Side-chain changes in a nanobody modeled against a Bacillota iron chaperone

The starting design was a 113-residue nanobody that sat against an iron chaperone from Bacillota, using all three CDRs and part of its framework. All complexes described here were modeled, and the binding outcomes are predictions drawn from them, not measurements.

Target sequence: MSWQMPTFALHGNLVHFAAHKNHIGFYPGPSGIDAFKHELSEYKGAKGSVQFPLDKLLPYDLISRVVKFRVTENTKLAANRLKKKN

Starting design: DVQLVESGGGLVQPGGSLRLSCAASESLSSLIQLAWYRQGPGEQRELVAVIVGEVILIYADSVKGRFTISRDNAKNMVYLLMSNLRPEDTAVYYCNRSRSSPWGQGTQVTVSS

This is the structural model for those sequences.
């Protein structure tokens, strides 16, 4: 099953990428890193980020799942805020 | 192995534009990630832009807002549209899947008056 790439573009503020000298930085935030820490354990990282070396392809399926998690999480938080207002 | 051939380089004045092309020897539909690198005189090869799928576009800070990476899977082509070119953009430009893959000959871009 393929991911919906336009959906990821609409939510680009939830995650971002940065090109560095020897790696691509991926910044899904601490909840994204923590939720996928087992699958991300082979990469260097920090609390809210992970580094993908330029010598390898980016793990597209893993990135897609992390982004989808962050989108779902953010949608739930927005729904909860609307419930509190009402 | 997929062979990638760069073209479209040339001599251009500062502020000018060029579009580089990367032709693949096989279908790009199976290659989800492609990138442009460049190597200036006496410099190490550096990443310029990456496209993953059709919507993940990643740029080096030095080219953001001036360069655009894109792909046309039907034509088996990846492009780098370069605008507002500066002398420091002078380099041999390479298209590749990853830094560990074999490099092509590249295409020379020279930005000079």
């Amino acid at each position: 099953m393929s991911w919906q790439m336009p959906t990821f573009a609409l939510h680009g503020n939830l995650v971002h990428f940065a090109a560095h000298k020897n790696h691509i930085g991926f910044y899904p935030g601490p909840s994204g890193i923590d939720a996928f820490k087992h699958e991300l354990s082979e990469y260097k990282g920090a609390k809210g980020s992970v580094q993908f070396p330029l010598d390898k392809l980016l793990p597209y399926d893993l990135i897609s799942r992390v982004v989808k998690f962050r989108v779902t999480e953010n949608t739930k938080l927005a729904a909860n805020r609307l419930k509190k207002k009402n | 192995d997929v062979q990638l051939v760069e073209s479209g380089g040339g001599l251009v004045q500062p502020g000018g534009s060029l579009r580089l092309s990367c032709a693949a020897s096989e279908s790009l539909s199976s290659l989800i990630q492609l990138a442009w690198y460049r190597q200036g005189p006496g410099e190490q090869r550096e990443l310029v832009a990456v496209i993953v799928g059709e919507v993940i576009l990643i740029y080096a800070d030095s080219v953001k807002g001036r360069f655009t990476i894109s792909r046309d899977n039907a034509k088996n082509m990846v492009y780098l549209l370069m605008s507002n070119l500066r002398p420091e953009d002078t380099a041999v430009y390479y298209c590749n899947r990853s830094r560990s893959s074999p490099w092509g000959q590249g295409t020379q871009v020279t930005v000079s008056s």

Residues are numbered sequentially along each chain, not by an antibody scheme. CDR3 lay along the target's Leu54–Leu58 loop, while CDR1 reached target Leu57, Leu58 and the helical Tyr60. CDR2 also met target Tyr60 and covered the strand residues Phe17, Ala19 and Ile24. Each variant was made from, and compared with, the best design so far, called the reference.

The first variant had leucine in place of Ile32, serine in place of Val55 and lysine in place of Ser98. Ile32 had rested on target Tyr60, Val55 had grazed target Met5, and Ser98 had touched target Lys56 and hydrogen-bonded to the Asp55 backbone. With these changes, engagement was predicted to be enhanced, and the variant became the reference. Leu32 kept the tyrosine contact, Ser55 remained peripheral, and Lys98 gave up the hydrogen bond but lay along target Asp55, Lys56 and Leu57. Its longer reach may have helped, although no change was isolated.

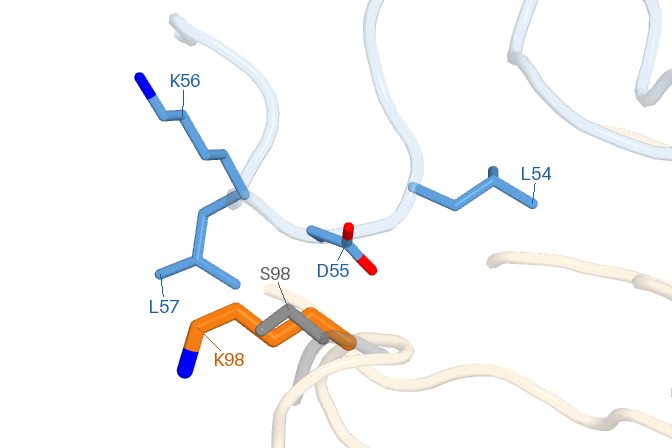
Lysine in place of Ser98 beside target Leu54 to Leu57, with the old side chain gray, the new one orange and target residues blue. The close-ups each come from a single predicted structure, whose polar contacts are dashed; the text goes by what most predictions agree on, which may be fewer bonds.

Next came leucine in place of Val52, aspartate in place of Lys98 and tryptophan in place of Ser100. Val52 had touched target Tyr60, Lys98 had followed the target loop, and Ser100 had hydrogen-bonded to the target's Asp55 backbone. Grafting these onto the reference greatly loosened its predicted grip. No reliable pose emerged. A carboxylate near target Asp55 and an indole replacing a small serine were both plausible liabilities.

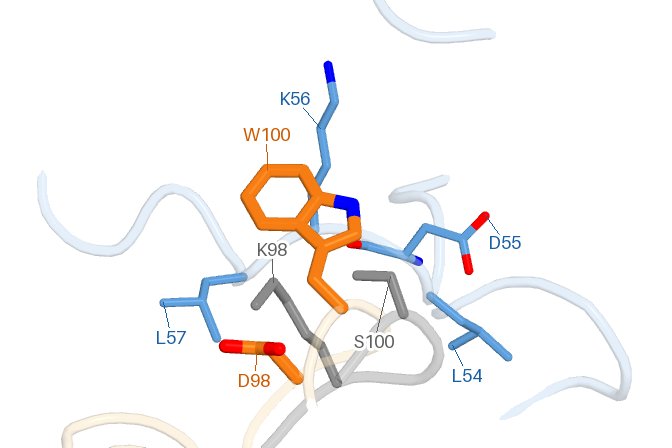
Aspartate in place of Lys98 and tryptophan in place of Ser100, laid onto the reference pose near target Leu54 to Leu57.

Another variant carried lysine in place of Arg97, which had leaned on target Leu57, and leucine in place of Arg99. Arg99 had formed a salt bridge with target Asp55, a hydrogen bond with Asn22 and a backbone hydrogen bond with Leu54. Predicted binding strength was lower than for the reference. Lys97 only brushed target Leu57. Leu99 retained the backbone bond, but its hydrocarbon side chain could make neither of the other two, a likely cost.

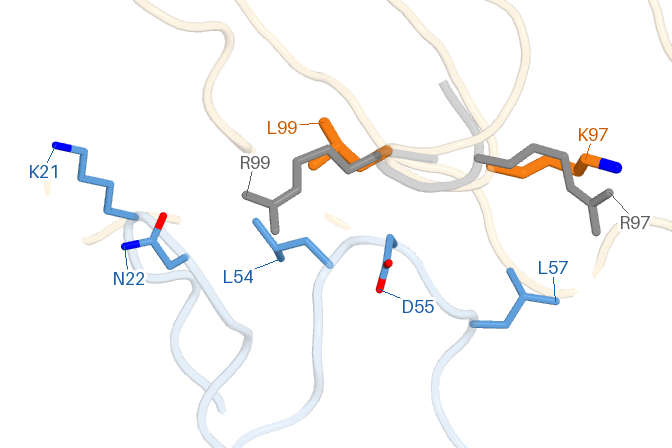
Leucine in place of Arg99 and lysine in place of Arg97, with target Lys21, Asn22, Leu54, Asp55 and Leu57.

Valine was then tried in place of Gln33, which had lain against target Leu57 and Leu58 and hydrogen-bonded to the Leu58 backbone. Taken on its own, the change appeared to disfavor binding strongly in the model. The complex could not be placed with confidence, suggesting that this reference depended on the glutamine's hydrogen bond or reach.

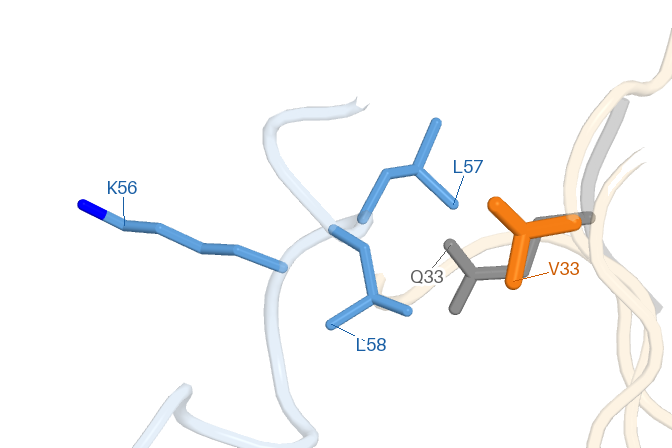
Valine in place of Gln33, laid onto the reference pose beside target Lys56, Leu57 and Leu58.

Phenylalanine in place of Gln33 was paired with glycine in place of Ser100, the two old residues having bonded to the target backbone at Leu58 and Asp55, respectively. The predicted consequence was much worse binding, with no dependable pose. Neither replacement offered a side chain able to hydrogen-bond, which may have left the target loop poorly held.

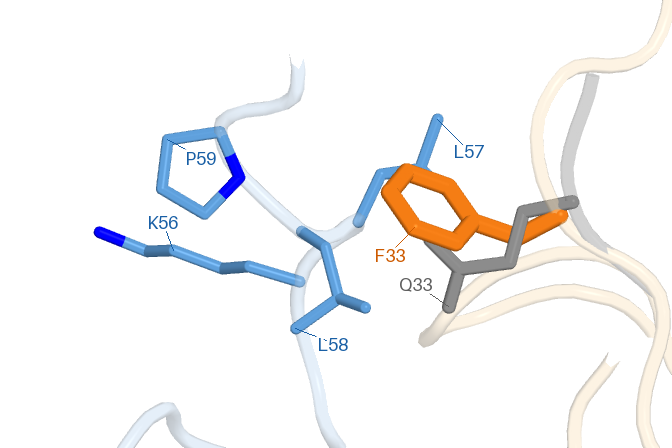
Phenylalanine in place of Gln33, laid onto the reference pose near target Lys56 to Pro59.

The following variant had asparagine in place of Leu32, lysine in place of Glu54 and lysine in place of Arg97. Leu32 had touched target Tyr60 and Arg97 target Leu57, while Glu54 had no consistent partner. Modeled binding persisted about unchanged, and the reference was retained. The new residues only skimmed target Tyr60, Pro6 and Leu57, respectively. Since Lys97 was tolerated here, its earlier companion Leu99 became the likelier cause of that variant's decline.

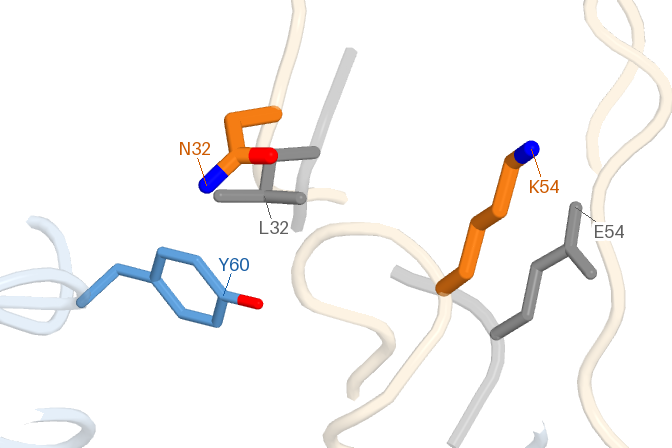
Asparagine in place of Leu32 and lysine in place of Glu54, with target Tyr60.

Tyrosine in place of Gln33 was combined with tyrosine in place of Ile58 and asparagine in place of Ser100. Gln33 and Ser100 had held the target loop's backbone, and Ile58 had covered target Phe17, Ala18, Ala19 and Ile24. When the binder took on all three, predicted engagement was severely impaired. No credible pose was obtained. Two added rings may have crowded the interface, but their effects could not be separated.

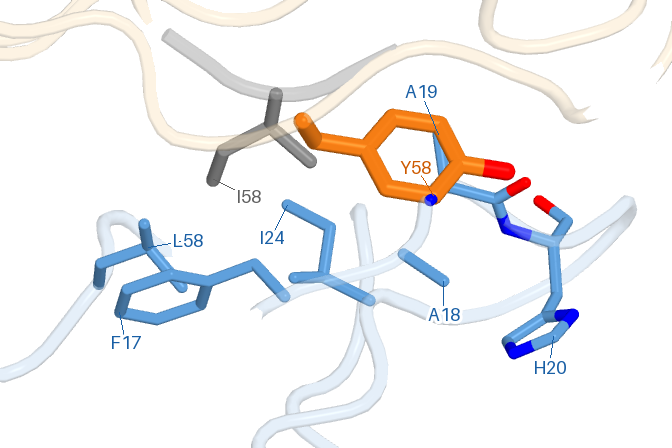
Tyrosine in place of Ile58, laid onto the reference pose among target Phe17 to His20, Ile24 and Leu58.

A further variant placed arginine in place of Ser55, leucine in place of Arg99 and asparagine in place of Ser100. Ser55 had lightly touched the target's N-terminal segment, while the other two had gripped the region around target Asp55. Grafting on this set loosened the modeled grip. Arg55 gained contact and a backbone hydrogen bond with target Phe8. However, Leu99 again lacked the salt bridge and the bond to target Asn22, and Asn100 lost the serine's hydrogen bond. These losses probably outweighed the gain.

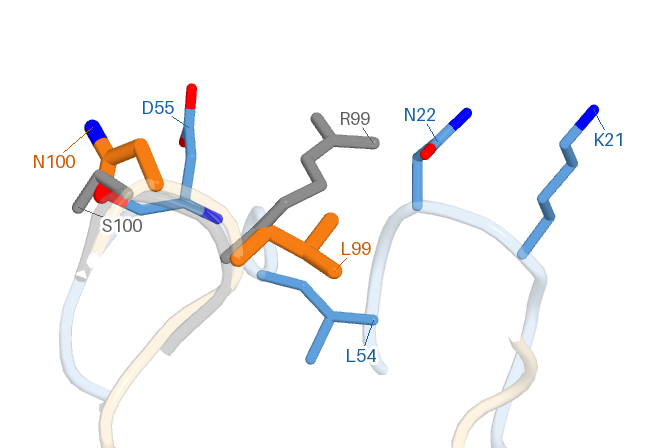
Leucine in place of Arg99 and asparagine in place of Ser100, with target Lys21, Asn22, Leu54 and Asp55.

Isoleucine in place of Leu32, methionine in place of Gln33 and valine in place of Ile58 altered the residues facing target Tyr60, the Leu57–Leu58 pair and the strands, respectively. Computed binding strength was far below that of the reference, and the pose was uncertain. Isoleucine had already served at position 32 in the starting design, so suspicion fell on the loss of glutamine or the shortening of residue 58.

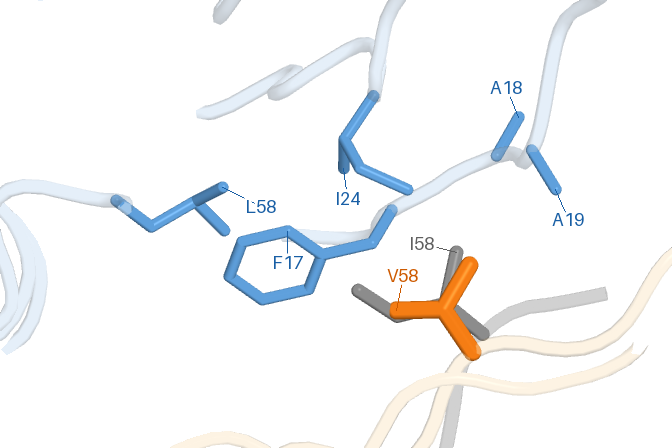
Valine in place of Ile58, with target Phe17, Ala18, Ala19, Ile24 and Leu58.

Serine was next put in place of Leu32, a neighbor of target Tyr60. Taken alone, it appeared binding-neutral in the model, and the reference stood. Ser32 made no persistent target contact, implying that the leucine contributed little and was unlikely to explain the first variant's gain.

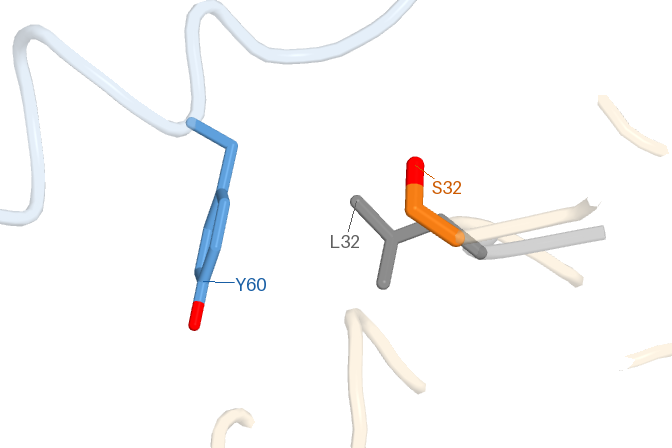
Serine in place of Leu32, with target Tyr60.

Leucine in place of Val52, whose contact had been target Tyr60, was then examined alone. Its predicted consequence was improved binding, and it was carried forward. Leu52 kept the tyrosine and also reached target Leu58, although binder Ile58 lost contact with target Ala18 and Ala19. The extra carbon probably filled this hydrophobic patch better. The result also pointed to Asp98 or Trp100 as the problem in the earlier variant containing Leu52.

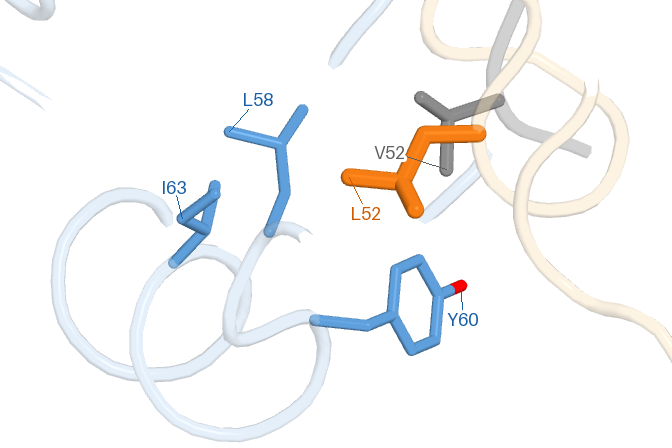
Leucine in place of Val52, with target Leu58, Tyr60 and Ile63.

The new reference received tyrosine in place of Ile58, which now rested on target Phe17 and Ile24. For this variant, predicted binding deteriorated sharply. Tyr58 itself touched more of the target, adding Ala18 and Ala19, but binder Leu47 lost target Ile24, and binder Ile56 lost target Phe17 and Tyr60. The ring seemed to gain its contacts at its neighbors' expense.

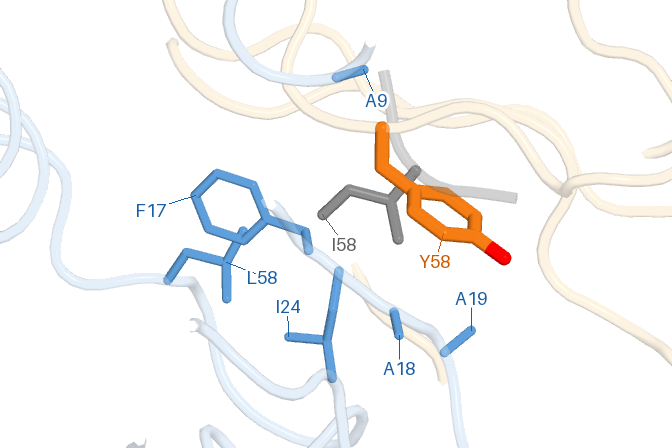
Tyrosine in place of Ile58, with target Ala9, Phe17, Ala18, Ala19, Ile24 and Leu58.

Tryptophan in place of Ile58 came with threonine in place of Lys98 and lysine in place of Ser100. The isoleucine had met the target strands, and the other two the loop around target Asp55. With these changes, modeled engagement was heavily impaired. The pose shifted, and Trp58 touched only target Ala19. Thr98 preserved the loop contacts, whereas Lys100 lacked the serine's hydrogen bond. Bulk at position 58 was a likely contributor, given the tyrosine result.

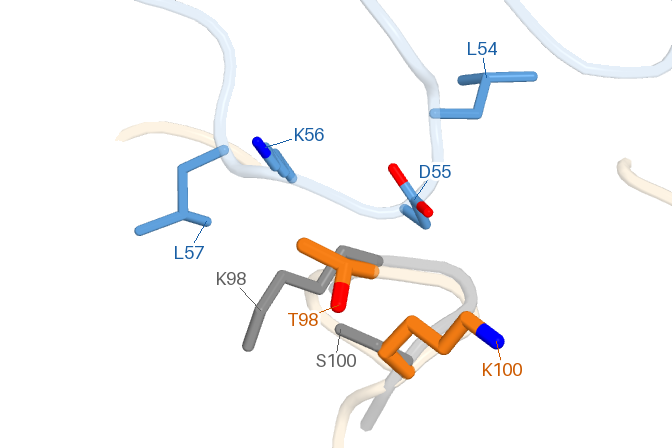
Threonine in place of Lys98 and lysine in place of Ser100, with target Leu54 to Leu57.

Valine in place of Gln33 was revisited, now with glycine in place of Ser101. Gln33 still bonded to the target's Leu58 backbone, and Ser101 had no lasting contact. Grafting on the pair improved the predicted grip, making this the reference. Val33 lay against target Leu57 and Leu58 without the hydrogen bond, Gly101 stayed clear of the target, and binder Leu52 gained target Ile63. The contacts did not fully explain the contrast with valine's earlier result. Leu52 may have supplied the necessary hydrophobic support, or glycine may have relaxed CDR3.

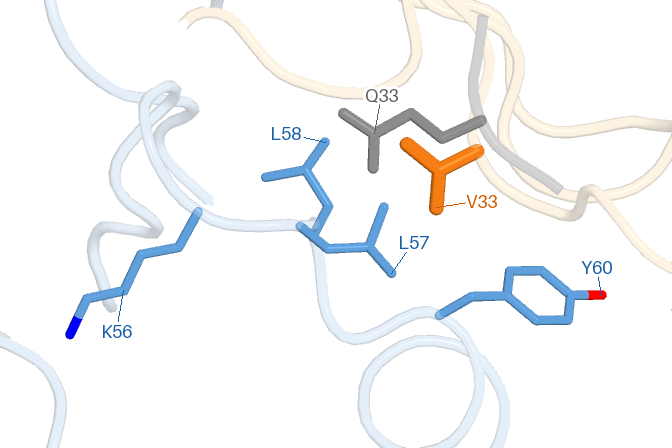
Valine in place of Gln33, with target Lys56, Leu57, Leu58 and Tyr60.

Tryptophan in place of Gly53, which had grazed target Tyr60, was joined by leucine in place of Ile58, then touching target Phe17, Ala19 and Ile24. Predicted binding strength was much lower than for the reference. Trp53 reached target Trp3, Phe17, Tyr60 and Ile63, and Leu58 of the binder traded target Ala19 for Ala18. The pose moved, separating Val33 from target Leu57 and Leu52 from target Leu58 and Tyr60. The indole may have wedged these contacts apart.

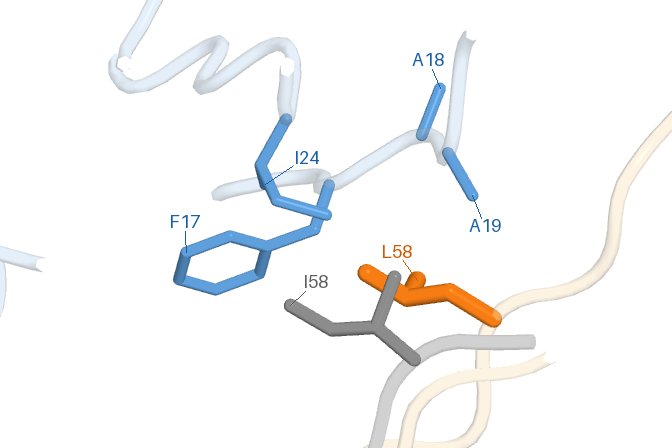
Leucine in place of Ile58, with target Phe17, Ala18, Ala19 and Ile24.

Three starting residues were then restored: isoleucine in place of Leu32, glutamine in place of Val33 and valine in place of Leu52. The outgoing residues had together covered target Leu57, Leu58, Tyr60 and Ile63. Taken together, the changes appeared to disfavor binding in the model. Gln33 recovered its hydrogen bond, but Val52 reached only target Tyr60, and Arg99 lost several contacts, including a hydrogen bond to the target's Lys21 backbone. This was consistent with the value of leucine at position 52.

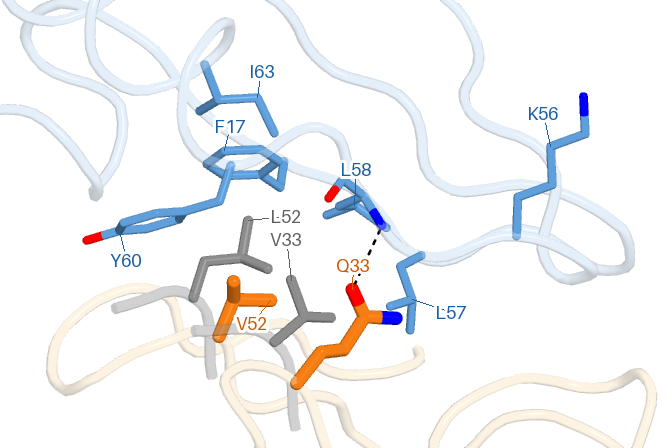
Glutamine in place of Val33 and valine in place of Leu52, with target Phe17, Lys56 to Leu58, Tyr60 and Ile63.

Methionine in place of Leu52 was combined with tryptophan in place of Gly53 and valine in place of Arg99. Leu52 had spanned target Leu58, Tyr60 and Ile63, Gly53 had skirted Tyr60, and Arg99 had bonded to target Lys21, Asn22, Leu54 and Asp55. The predicted consequence was far worse binding, with no trustworthy pose. Trp53 and the loss of arginine had each accompanied earlier declines, so methionine could not be judged separately.

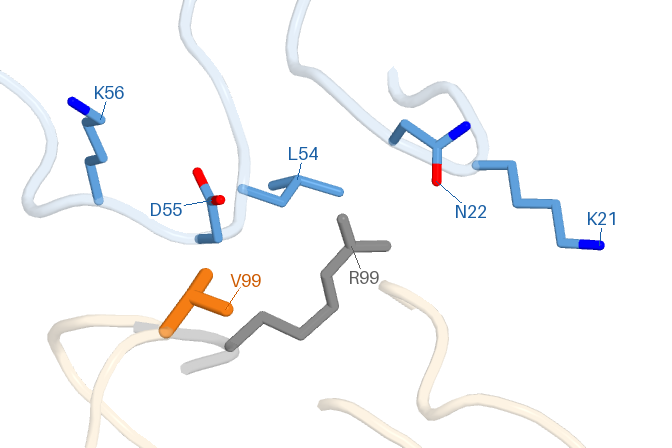
Valine in place of Arg99, with target Lys21, Asn22, Leu54, Asp55 and Lys56.

The best design overall was the variant that introduced Val33 and Gly101, and it also carried Leu32, Leu52, Ser55 and Lys98. Its interface was modeled with confidence, and its predicted binding was far better than that of the starting design.

Final design: DVQLVESGGGLVQPGGSLRLSCAASESLSSLLVLAWYRQGPGEQRELVAVILGESILIYADSVKGRFTISRDNAKNMVYLLMSNLRPEDTAVYYCNRKRSGPWGQGTQVTVSS

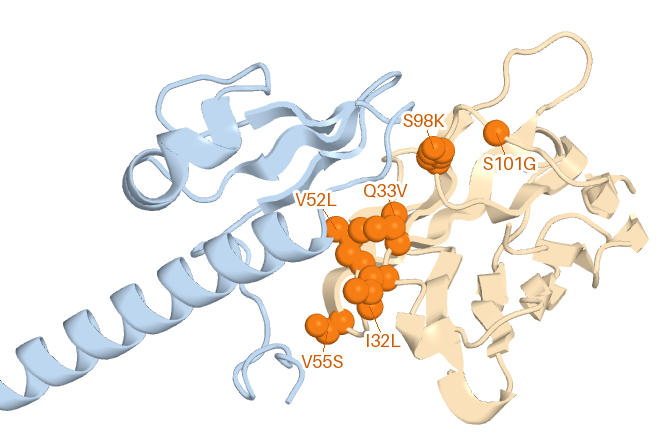
The final complex, with the target pale blue, the binder pale orange and side chains that differ from the start as orange spheres.

The predictions favored a binder with polar anchors around target Asp55 and moderately sized aliphatic side chains on the neighboring hydrophobic surface. Arg99 supplied the salt bridge and reached target Lys21 and Asn22, Ser100 bonded to the target's Asp55 backbone, and Lys98 lay along target Lys56 and Leu57. Leucine suited position 52, against target Leu58, Tyr60 and Ile63, and isoleucine suited position 58, over target Phe17, Ala19 and Ile24. Position 33 favored glutamine in the earlier background and accepted valine alongside Leu52 and Gly101, while position 32 tolerated small polar residues. The clearest thing to avoid was tyrosine at position 58. On evidence from combined changes only, the predictions also argued against other replacements there, aromatic residues at 33 or 53, aliphatic residues at 99, aspartate at 98 and giving up Ser100.